The target is an archaeal protein annotated as the probable electron transfer subunit of dihydroorotate dehydrogenase B (NAD(+)), possibly just one domain of it. The site combines its N-terminal stretch with neighbouring strands and loops.

Target sequence: MTELPTIIKIKRIVDEAEDVKTFFFDYKIDFEPGQFFILWIPGLDEKPFAISHQNKEEIGMTIHKVGEFTKKLFLMKKGDKIGIRGPYGKGFSIKKSKSCVVGGGVGVAELSILINKLKDPVIINGARSKNNLVFLDRFKAHITTDDGSLGEKGFTTDVFSKLLETEKFDVVYTCGPEIMMKKIFEICEKHNIELQVSMERYMSCGFGVCGKCMCNDQIVCKDGPVFDSKKLRKMSEFGESARLRTGKKATLKEYYGK

Starting binder, a 90-residue minibinder: DFYEFLYEQIKQLFQLIEEPSNSEDSDEDLILYFEYLMSKFKKFKNHYERHFPDDDDDDGGFDFDELVDELEDMLDEAYEKIIERYDSRQ

In silico complex, binder last:
């Protein structure tokens, strides 16, 4: 069932990292970890985001400033009205077993509610530099930075591979740059480890009707955003290519604008 | 498919308009809902006009112009009801 956005107000805003803020709303809703919500800026547009914080009084969304929508959002203040609708999509399937969680950049924020529901997961939290890391005090994690400015120098995938030399995991959960998630998938396949990814493709409608969030024959906003190993094996475009608004096949660099 | 989702959202707006008003803030939210739906309608209409601009009158065919007109009429009616409600509060 489609619903109009619920009109809410920004309660408070927290600076998390370079170009990253958490927006809090006095709002309550039941959802499964990995589901997403659509924020609407009146007079402008609407875009998908995940809840990163929830308690009895509020929800929070940790958002990276990357485009025109998020640039406008970052100019908004406490008390400003915004619309929210959701939840949408299929969330993570939580396993009662030993797990590893791999977050890249703000992807760890999308994993935060999941982490709270897991029993003692091994967490890898990585970014380009220390200025891009979020939630250092929130979760005990293996910290990586590409430039070595904090924690281990290197990629999250390097740390994951090293951990597999001494650790065994029944399931891995990941969210971050699609290329990072593809590498995690390849490692998991070699070690026969089940993986769940939270995929980010450009989403516009949230109902699976616009086609902008496609990966092969999967509509990310409806069939995902969380996909398991079984589905990923059938998705040759994952980590390789994407579809532009014109329907034309493109590289991930072209699709994400880098 | 955009038609069906937009139609259901407009119906939902009519339901909200029929609910008792309990504040000026509540009436202002109705205007925001209308603006939300008008924006989506304009995108739908522009997409339709761009991809089906020419003769589409197959005698047994689907008439997108009628769907656009229906949605526009519904939105016009919703706006009139919102304004009537707002004016009644003085």
């Amino acid at each position: 069932m489609t619903e109009l956005p619920t009109i809410i107000k920004i309660k408070r805003i927290v600076d998390e990292a370079e170009d990253v803020k958490t927006f809090f709303f006095d709002y309550k809703i039941d959802f499964e970890p990995g589901q997403f919500f659509i924020l609407w800026i009146p007079g402008l547009d609407e875009k998908p985001f995940a809840i990163s914080h929830q308690n009895k009084e509020e929800i929070g969304m940790t958002i990276h400033k990357v485009g025109e929508f998020t640039k406008k959002l970052f100019l908004m203040k406490k008390g400003d009205k915004i619309g929210i609708r959701g939840p949408y999509g299929k969330g993570f399937s939580i396993k009662k077993s030993k797990s590893c969680v791999v977050g890249g950049g703000v992807g760890v924020a999308e994993l935060s509610i999941l982490i709270n529901k897991l029993k003692d997961p091994v967490i890898i939290n990585g970014a380009r530099s220390k200025n891009n890391l979020v939630f250092l005090d929130r979760f005990k994690a293996h910290i990586t930075t590409d430039d070595g400015s904090l924690g281990e120098k290197g990629f999250t995938t390097d740390v994951f591979s090293k951990l597999l030399e001494t650790e065994k995991f029944d399931v891995v959960y990941t969210c971050g740059p699609e290329i990072m998630m593809k590498k995690i998938f390849e490692i998991c396949e070699k070690h026969n480890i089940e993986l769940q990814v939270s995929m980010e493709r450009y989403m516009s409608c949230g109902f699976g009707v616009c086609g902008k969030c496609m990966c092969n024959d999967q509509i990310v906003c409806k069939d995902g955003p969380v996909f398991d190993s079984k589905k990923l094996r059938k998705m040759s475009e994952f980590g390789e290519s994407a579809r532009l608004r014109t329907g034309k096949k493109a590289t991930l660099k072209e699709y994400y604008g880098k | 498919d955009f038609y069906e989702f937009l139609y259901e959202q407009i119906k939902q707006l009519f339901q909200l308009i029929e609910e008792p008003s309990n504040s000026e803030d509540s009436d202002e939210d109705l205007i925001l809902y209308f603006e939300y739906l008008m924006s989506k309608f304009k995108k739908f209409k522009n997409h339709y006009e761009r991809h089906f601009p020419d003769d589409d009158d197959d005698d047994g065919g689907f008439d997108f112009d009628e769907l656009v007109d229906e949605l526009e009429d519904m939105l016009d009616e919703a706006y009139e009801k919102i304004i009537e409600r707002y004016d009644s509060r003085q």

All structures and binding effects described here are computed, and none is measured. The site offers nonpolar side chains (target Leu4, Pro5, Ile7, Trp40 and Pro42) alongside charged ones (target Glu46, Lys81 and Arg85). Every swap is in the binder, and each mutant is compared with the parent sequence, the best design so far.

The first mutant is p.Asp29Asn + p.Lys40Gln, both in helix 2. Asp29 lies against target Ile7 and forms a salt bridge with Lys81, while Lys40 sits near target Arg85. The mutant is predicted to bind better and becomes the parent sequence. Asn29 keeps the Ile7 contact and hydrogen-bonds to Lys81, and Gln40 grazes target Glu46. Removing a positive charge beside Arg85 may relieve repulsion, though neither swap is tested alone.

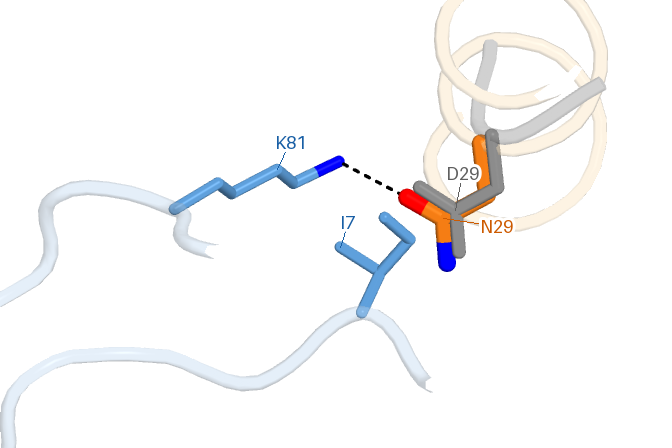
The swap p.Asp29Asn beside target Ile7 and Lys81, with the old side chain gray, the new one orange and target residues blue. Only one of the repeated predictions is pictured each time, with dashes for its possible hydrogen bonds; some don't hold up in repeat predictions, and the text doesn't count them.

In p.Leu32Gln + p.Leu37Gln, two helix 2 leucines change. Leu32 nestles among target Ile7, Trp40, Pro42 and Lys81, and Leu37 meets target Leu4. The predicted effect is strongly negative. The binder cannot be placed reliably, probably because polar amides are poor substitutes for leucine against these largely nonpolar surfaces.

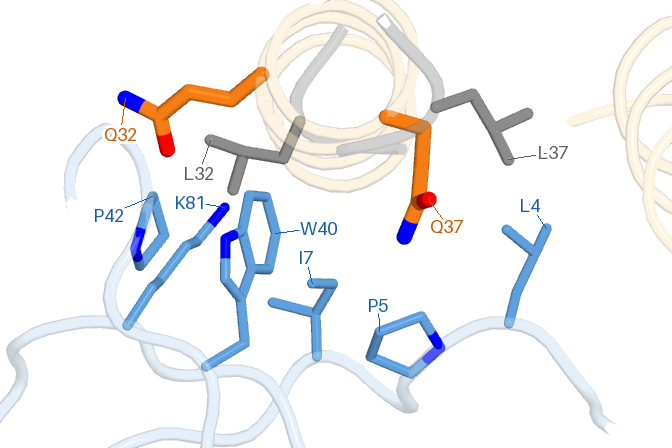
The swaps p.Leu32Gln + p.Leu37Gln, laid onto the parent's pose, near target Leu4, Ile7, Trp40 and Pro42.

Next comes p.Phe5Trp + p.Tyr36Asp. Phe5, in helix 1, contacts target Thr2 and Phe207. Tyr36, in helix 2, covers target Leu4, Pro5 and Trp40 and hydrogen-bonds to Glu46 and Arg85. This mutant is expected to be a much weaker binder, and its position on the target is uncertain. Aspartate would leave the nonpolar patch uncovered and bring a negative charge near Glu46, although Trp5 may also contribute.

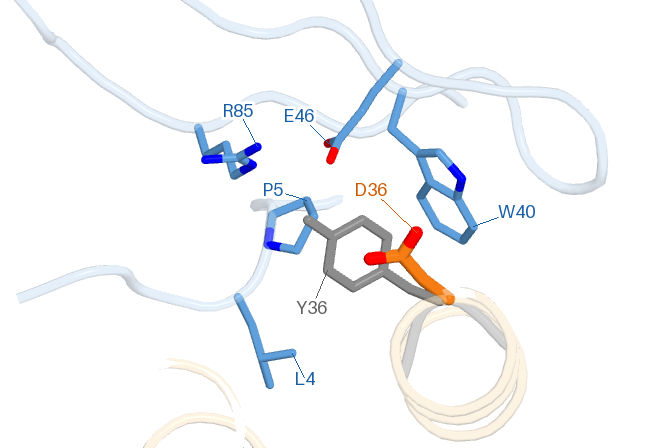
The swap p.Tyr36Asp, laid onto the parent's pose, with target Leu4, Pro5, Trp40, Glu46 and Arg85.

The mutant p.Phe2Glu + p.Tyr33Gln + p.Tyr36Trp replaces three aromatic residues. Phe2 touches target Phe207, Tyr33 rests on target Leu4 and Ile7, and Tyr36 holds the patch just described. The combination is expected to enhance affinity and is carried forward. Trp36 spans target Glu3, Leu4, Pro5, Trp40 and Arg85 and hydrogen-bonds to Glu46. Gln33 stays against Ile7 and hydrogen-bonds to the Pro5 backbone, while Glu2 makes no lasting contact. The indole plausibly helps by offering a broader face while retaining a hydrogen-bond donor, but the credit belongs to the set.

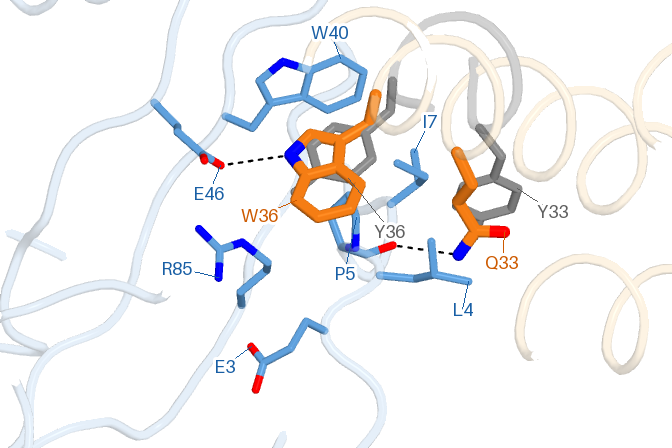
The swaps p.Tyr36Trp and p.Tyr33Gln among target Leu4, Pro5, Ile7, Trp40 and Glu46.

In p.Glu2Leu + p.Glu28Arg + p.Leu32Val, Glu2 starts out free of the target, Glu28 of helix 2 pairs with target Lys81, and Leu32 contacts target Ile7, Pro42 and Lys81. The mutant underperforms badly in silico, with no dependable binding geometry. Arginine would turn attraction to Lys81 into repulsion, and valine may be too short to fill the leucine's space.

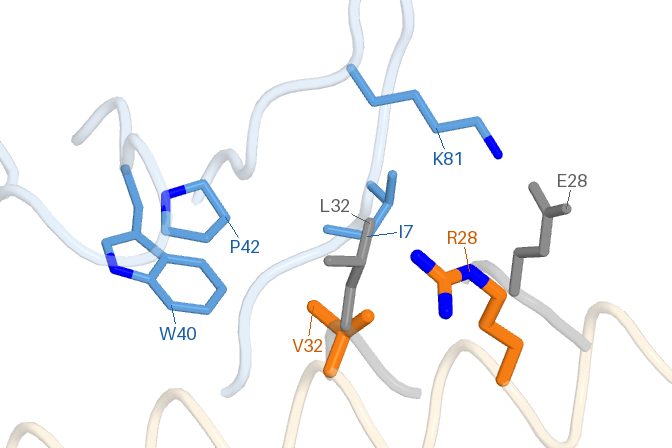
The swaps p.Leu32Val and p.Glu28Arg with target Ile7, Trp40, Pro42 and Lys81.

The same region changes in p.Asp25Tyr + p.Glu28Val + p.Leu32Arg. Both acids form salt bridges with target Lys81, which Leu32 also touches. This mutant is predicted to bind far worse, and no trustworthy placement emerges. It likely suffers from losing both partners of the lysine while putting a positive charge into the nonpolar space next to it.

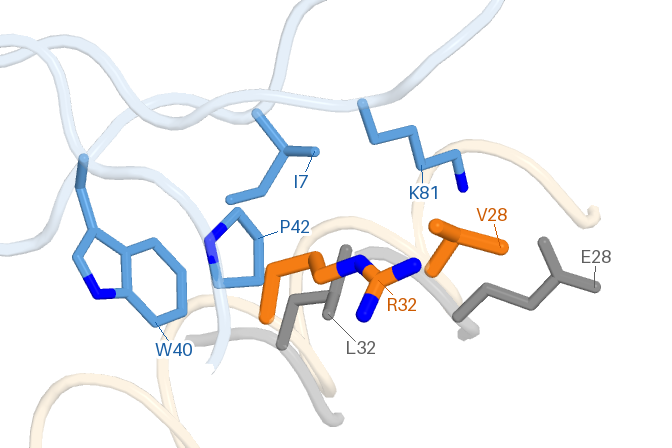
The swaps p.Leu32Arg and p.Glu28Val, laid onto the parent's pose, beside target Ile7, Trp40, Pro42 and Lys81.

The mutant p.Leu13Arg + p.Glu28Gln + p.Glu35Met + p.Leu37Phe spans both interface helices. Leu13 brushes target Leu4, Glu28 pairs with target Lys81, Glu35 skims target Trp40, and Leu37 sits against Leu4. The swaps are expected to reduce affinity sharply. Arg13 and Phe37 both contact Leu4, Met35 makes only glancing contacts, and Gln28 hydrogen-bonds to Lys81. Binder Gln9 loses its hydrogen bonds to the backbone of target Glu3 and Leu4. Bulkier neighbours may crowd that stretch, and the lost salt bridge may add to the cost.

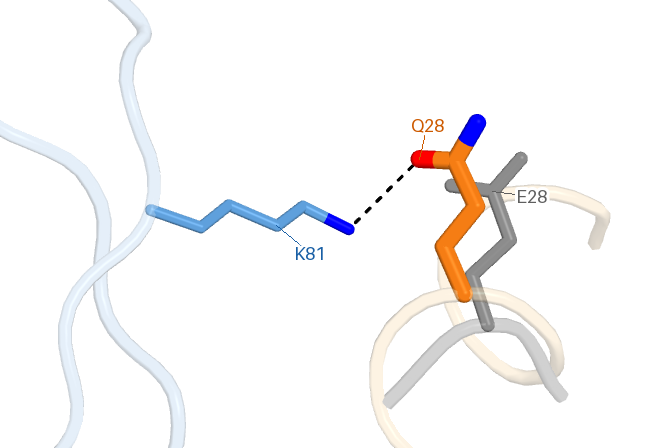
The swap p.Glu28Gln next to target Lys81.

In p.Glu8Leu + p.Trp36Thr + p.Lys43Trp, neither Glu8 nor Lys43 has a persistent target partner, whereas Trp36 covers the patch around target Pro5 and Trp40. The predicted effect is large and negative, and the binding mode is left unresolved. The likeliest cause is that threonine cannot cover the area of an indole.

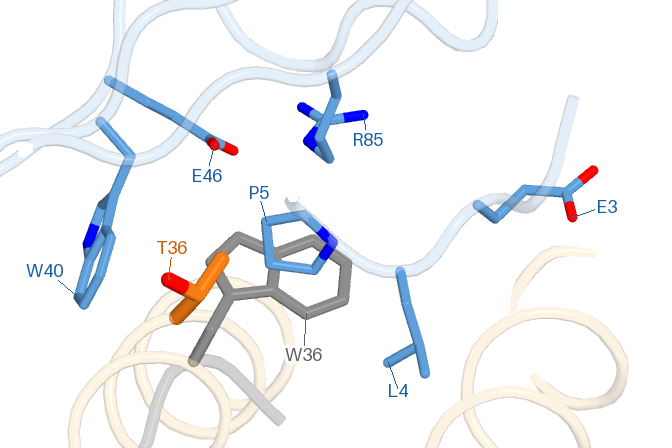
The swap p.Trp36Thr with target Leu4, Pro5, Trp40, Glu46 and Arg85.

With p.Leu32Phe + p.Leu37Ala, the starting contacts are Leu32 on target Ile7, Pro42 and Lys81, and Leu37 on target Leu4. The mutant is expected to be a weaker binder. Phe32 reaches further, adding target Pro5, Trp40, Ile82 and Gly83, but Ala37 falls short of Leu4, and binder Asp25 and Asn29 lose their bonds to Lys81. The wider contact of the ring apparently does not repay these losses.

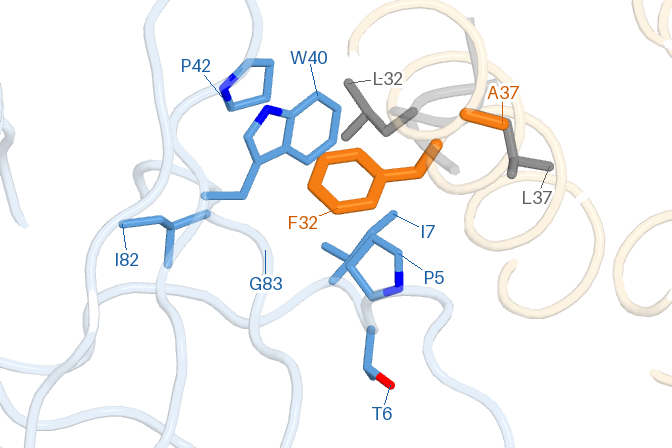
The swaps p.Leu32Phe + p.Leu37Ala near target Pro5, Ile7, Trp40, Pro42 and Ile82.

Next is p.Phe5Gln + p.Gln9Leu + p.Asp25Glu + p.Asp59Glu. In helix 1, Phe5 and Gln9 touch target Glu3, and Gln9 hydrogen-bonds to the backbone there and at Leu4. Asp25 pairs with target Lys81, and Asp59 lies in a loop off the interface. The mutant outperforms the parent sequence in silico and replaces it. Leu9 lies along target Thr2, Glu3 and Leu4, and binder Gln12 and Leu13 now also press against Leu4. Glu25 forms a salt bridge with target Lys9 instead, Gln5 only grazes Thr2, and Glu59 stays clear. Better burial of Leu4 and the new charge pair are both plausible contributors.

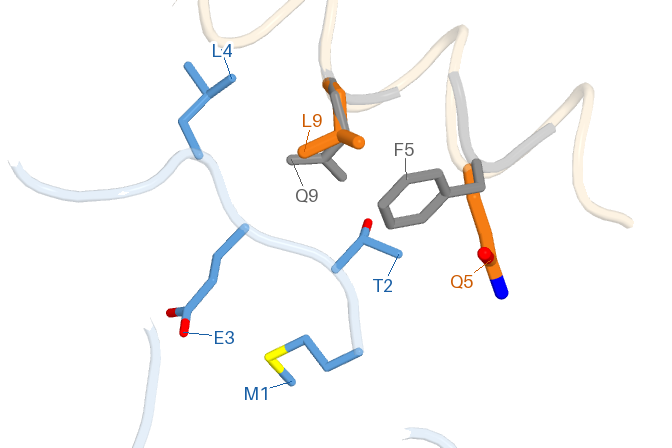
The swaps p.Gln9Leu and p.Phe5Gln alongside target Met1, Thr2, Glu3 and Leu4.

In p.Gln12Lys + p.Leu13Phe + p.Glu28Arg + p.Gln33Ala, Gln12 and Leu13 start against target Leu4, Glu28 pairs with target Lys81, and Gln33 holds the target's Pro5 backbone and Ile7. The mutant is predicted to bind worse. Phe13 keeps the Leu4 contact and Lys12 hydrogen-bonds to the backbone of target Thr2, but Arg28 and Ala33 hardly reach Lys81 and Ile7. Giving up a salt bridge and the Pro5 hydrogen bond probably outweighs the new bond.

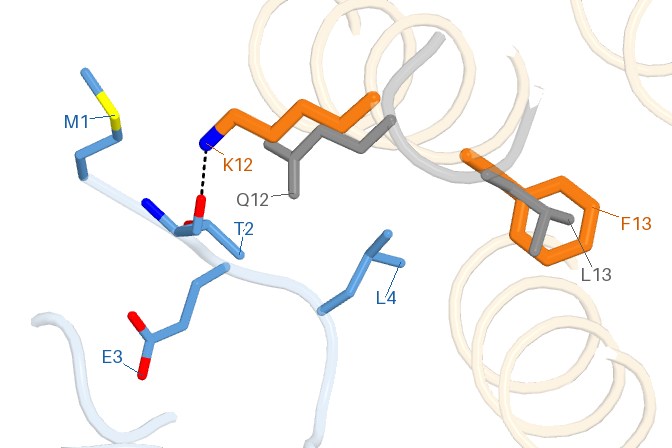
The swaps p.Gln12Lys and p.Leu13Phe alongside target Met1, Thr2, Glu3 and Leu4.

The mutant p.Gln12Leu + p.Leu13Asn + p.Leu16Phe + p.Asn29Leu alters three helix 1 residues around target Leu4, with Leu16 only at its fringe. Asn29 touches target Ile7 and hydrogen-bonds to Lys81. These swaps are expected to reduce affinity greatly. The binder shifts, leaving Leu12 and Phe16 out of contact, although Asn13 still meets Leu4. Leu29 keeps Ile7 but cannot hydrogen-bond to Lys81, and the bonds from Glu25 to target Lys9 and from Gln33 to target Pro5 disappear. These polar links may help hold the helices in register.

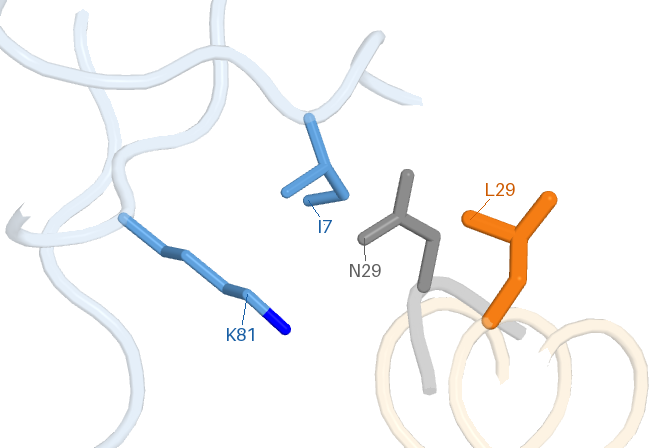
The swap p.Asn29Leu with target Ile7 and Lys81.

In p.Glu28Gln + p.Trp36Glu + p.Gln40Tyr, Glu28 is again the partner of target Lys81, Trp36 covers its patch and bonds to target Glu46, and Gln40 brushes that same glutamate. The mutant underperforms by a wide margin in silico, without a credible docked arrangement. As with aspartate and threonine, position 36 loses its ring, and an acid there would probably repel Glu46.

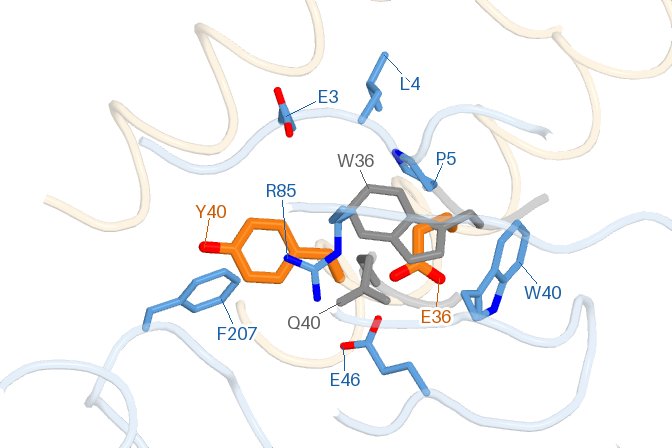
The swaps p.Trp36Glu and p.Gln40Tyr near target Leu4, Pro5, Trp40, Glu46 and Arg85.

The swaps p.Asp1Asn + p.Arg50Lys + p.Phe62Ile fall at the N-terminus, in helix 2 and in a loop, and none of the old residues engages the target. Predicted binding is about unchanged, so the parent sequence stays. The new residues likewise make no lasting contact, which probably explains the neutral result.

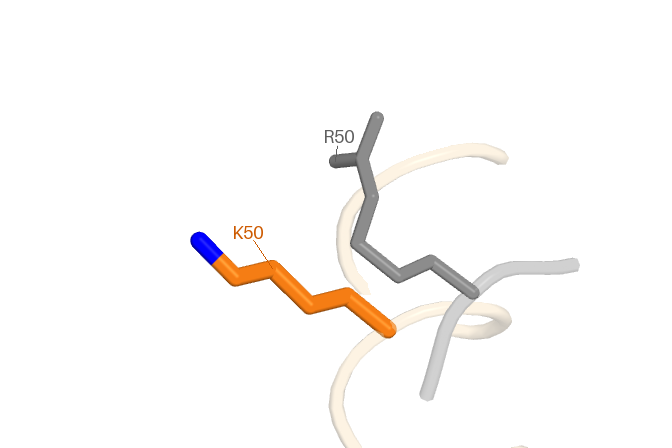
The swap p.Arg50Lys, with no target residue close enough to draw.

In p.Tyr3Phe + p.Phe62Ile + p.Glu70Lys, the old residues in helix 1, the loop and helix 3 also lack target partners. The predicted effect is neutral, and the swaps are not kept. The replacements stay off the interface, and binder Leu37 loses contact with target Leu4 for no evident reason.

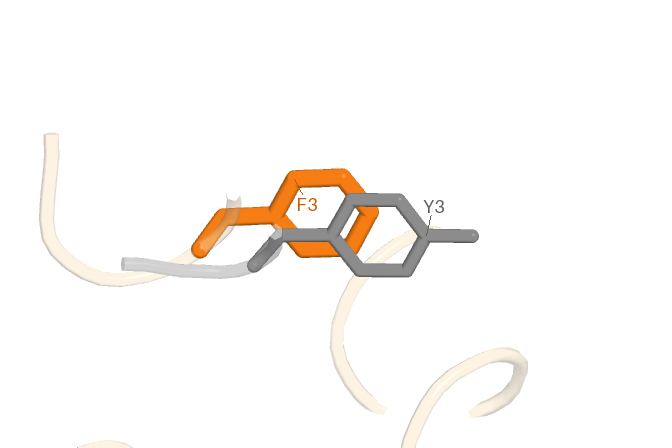
The swap p.Tyr3Phe, with no target residue close enough to draw.

The best design combines p.Phe2Glu + p.Phe5Gln + p.Gln9Leu + p.Asp25Glu + p.Asp29Asn + p.Tyr33Gln + p.Tyr36Trp + p.Lys40Gln + p.Asp59Glu. It is predicted to bind far better than the start, with a confidently modelled interface.

Final sequence: DEYEQLYELIKQLFQLIEEPSNSEESDENLILQFEWLMSQFKKFKNHYERHFPDDDDDEGGFDFDELVDELEDMLDEAYEKIIERYDSRQ

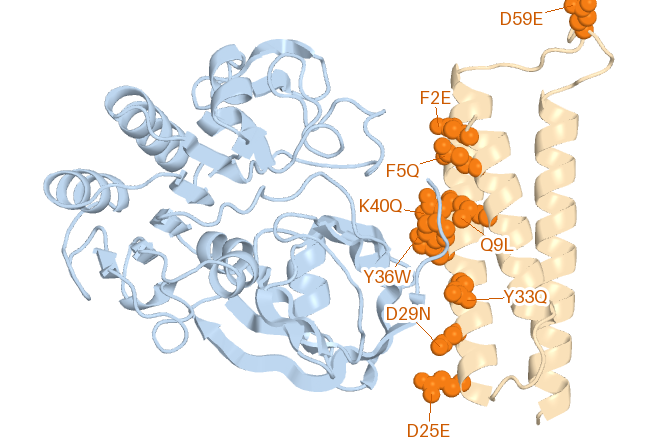
The final complex, with the target pale blue, the binder pale orange and side chains that differ from the start as orange spheres.

For this target, the predictions favor a nonpolar centre with matched polar edges, though every mutant carries several swaps, so individual preferences are inferred. Binder position 36 suits a large aromatic hydrogen-bond donor, tryptophan in the best design, covering target Leu4, Pro5 and Trp40 and reaching Glu46. Leucine at 32 fits against target Ile7 and Pro42, while leucines at 9, 13 and 37, with Gln12, surround target Leu4. At the edges, binder Glu25 pairs with target Lys9, Glu28 and Asn29 hold target Lys81, and Gln33 bonds to the target's Pro5 backbone. The predictions disfavor small or acidic residues at 36, replacing leucine at 32 or 37, losing the acid at 28, and positive charge facing target Lys81 or Arg85.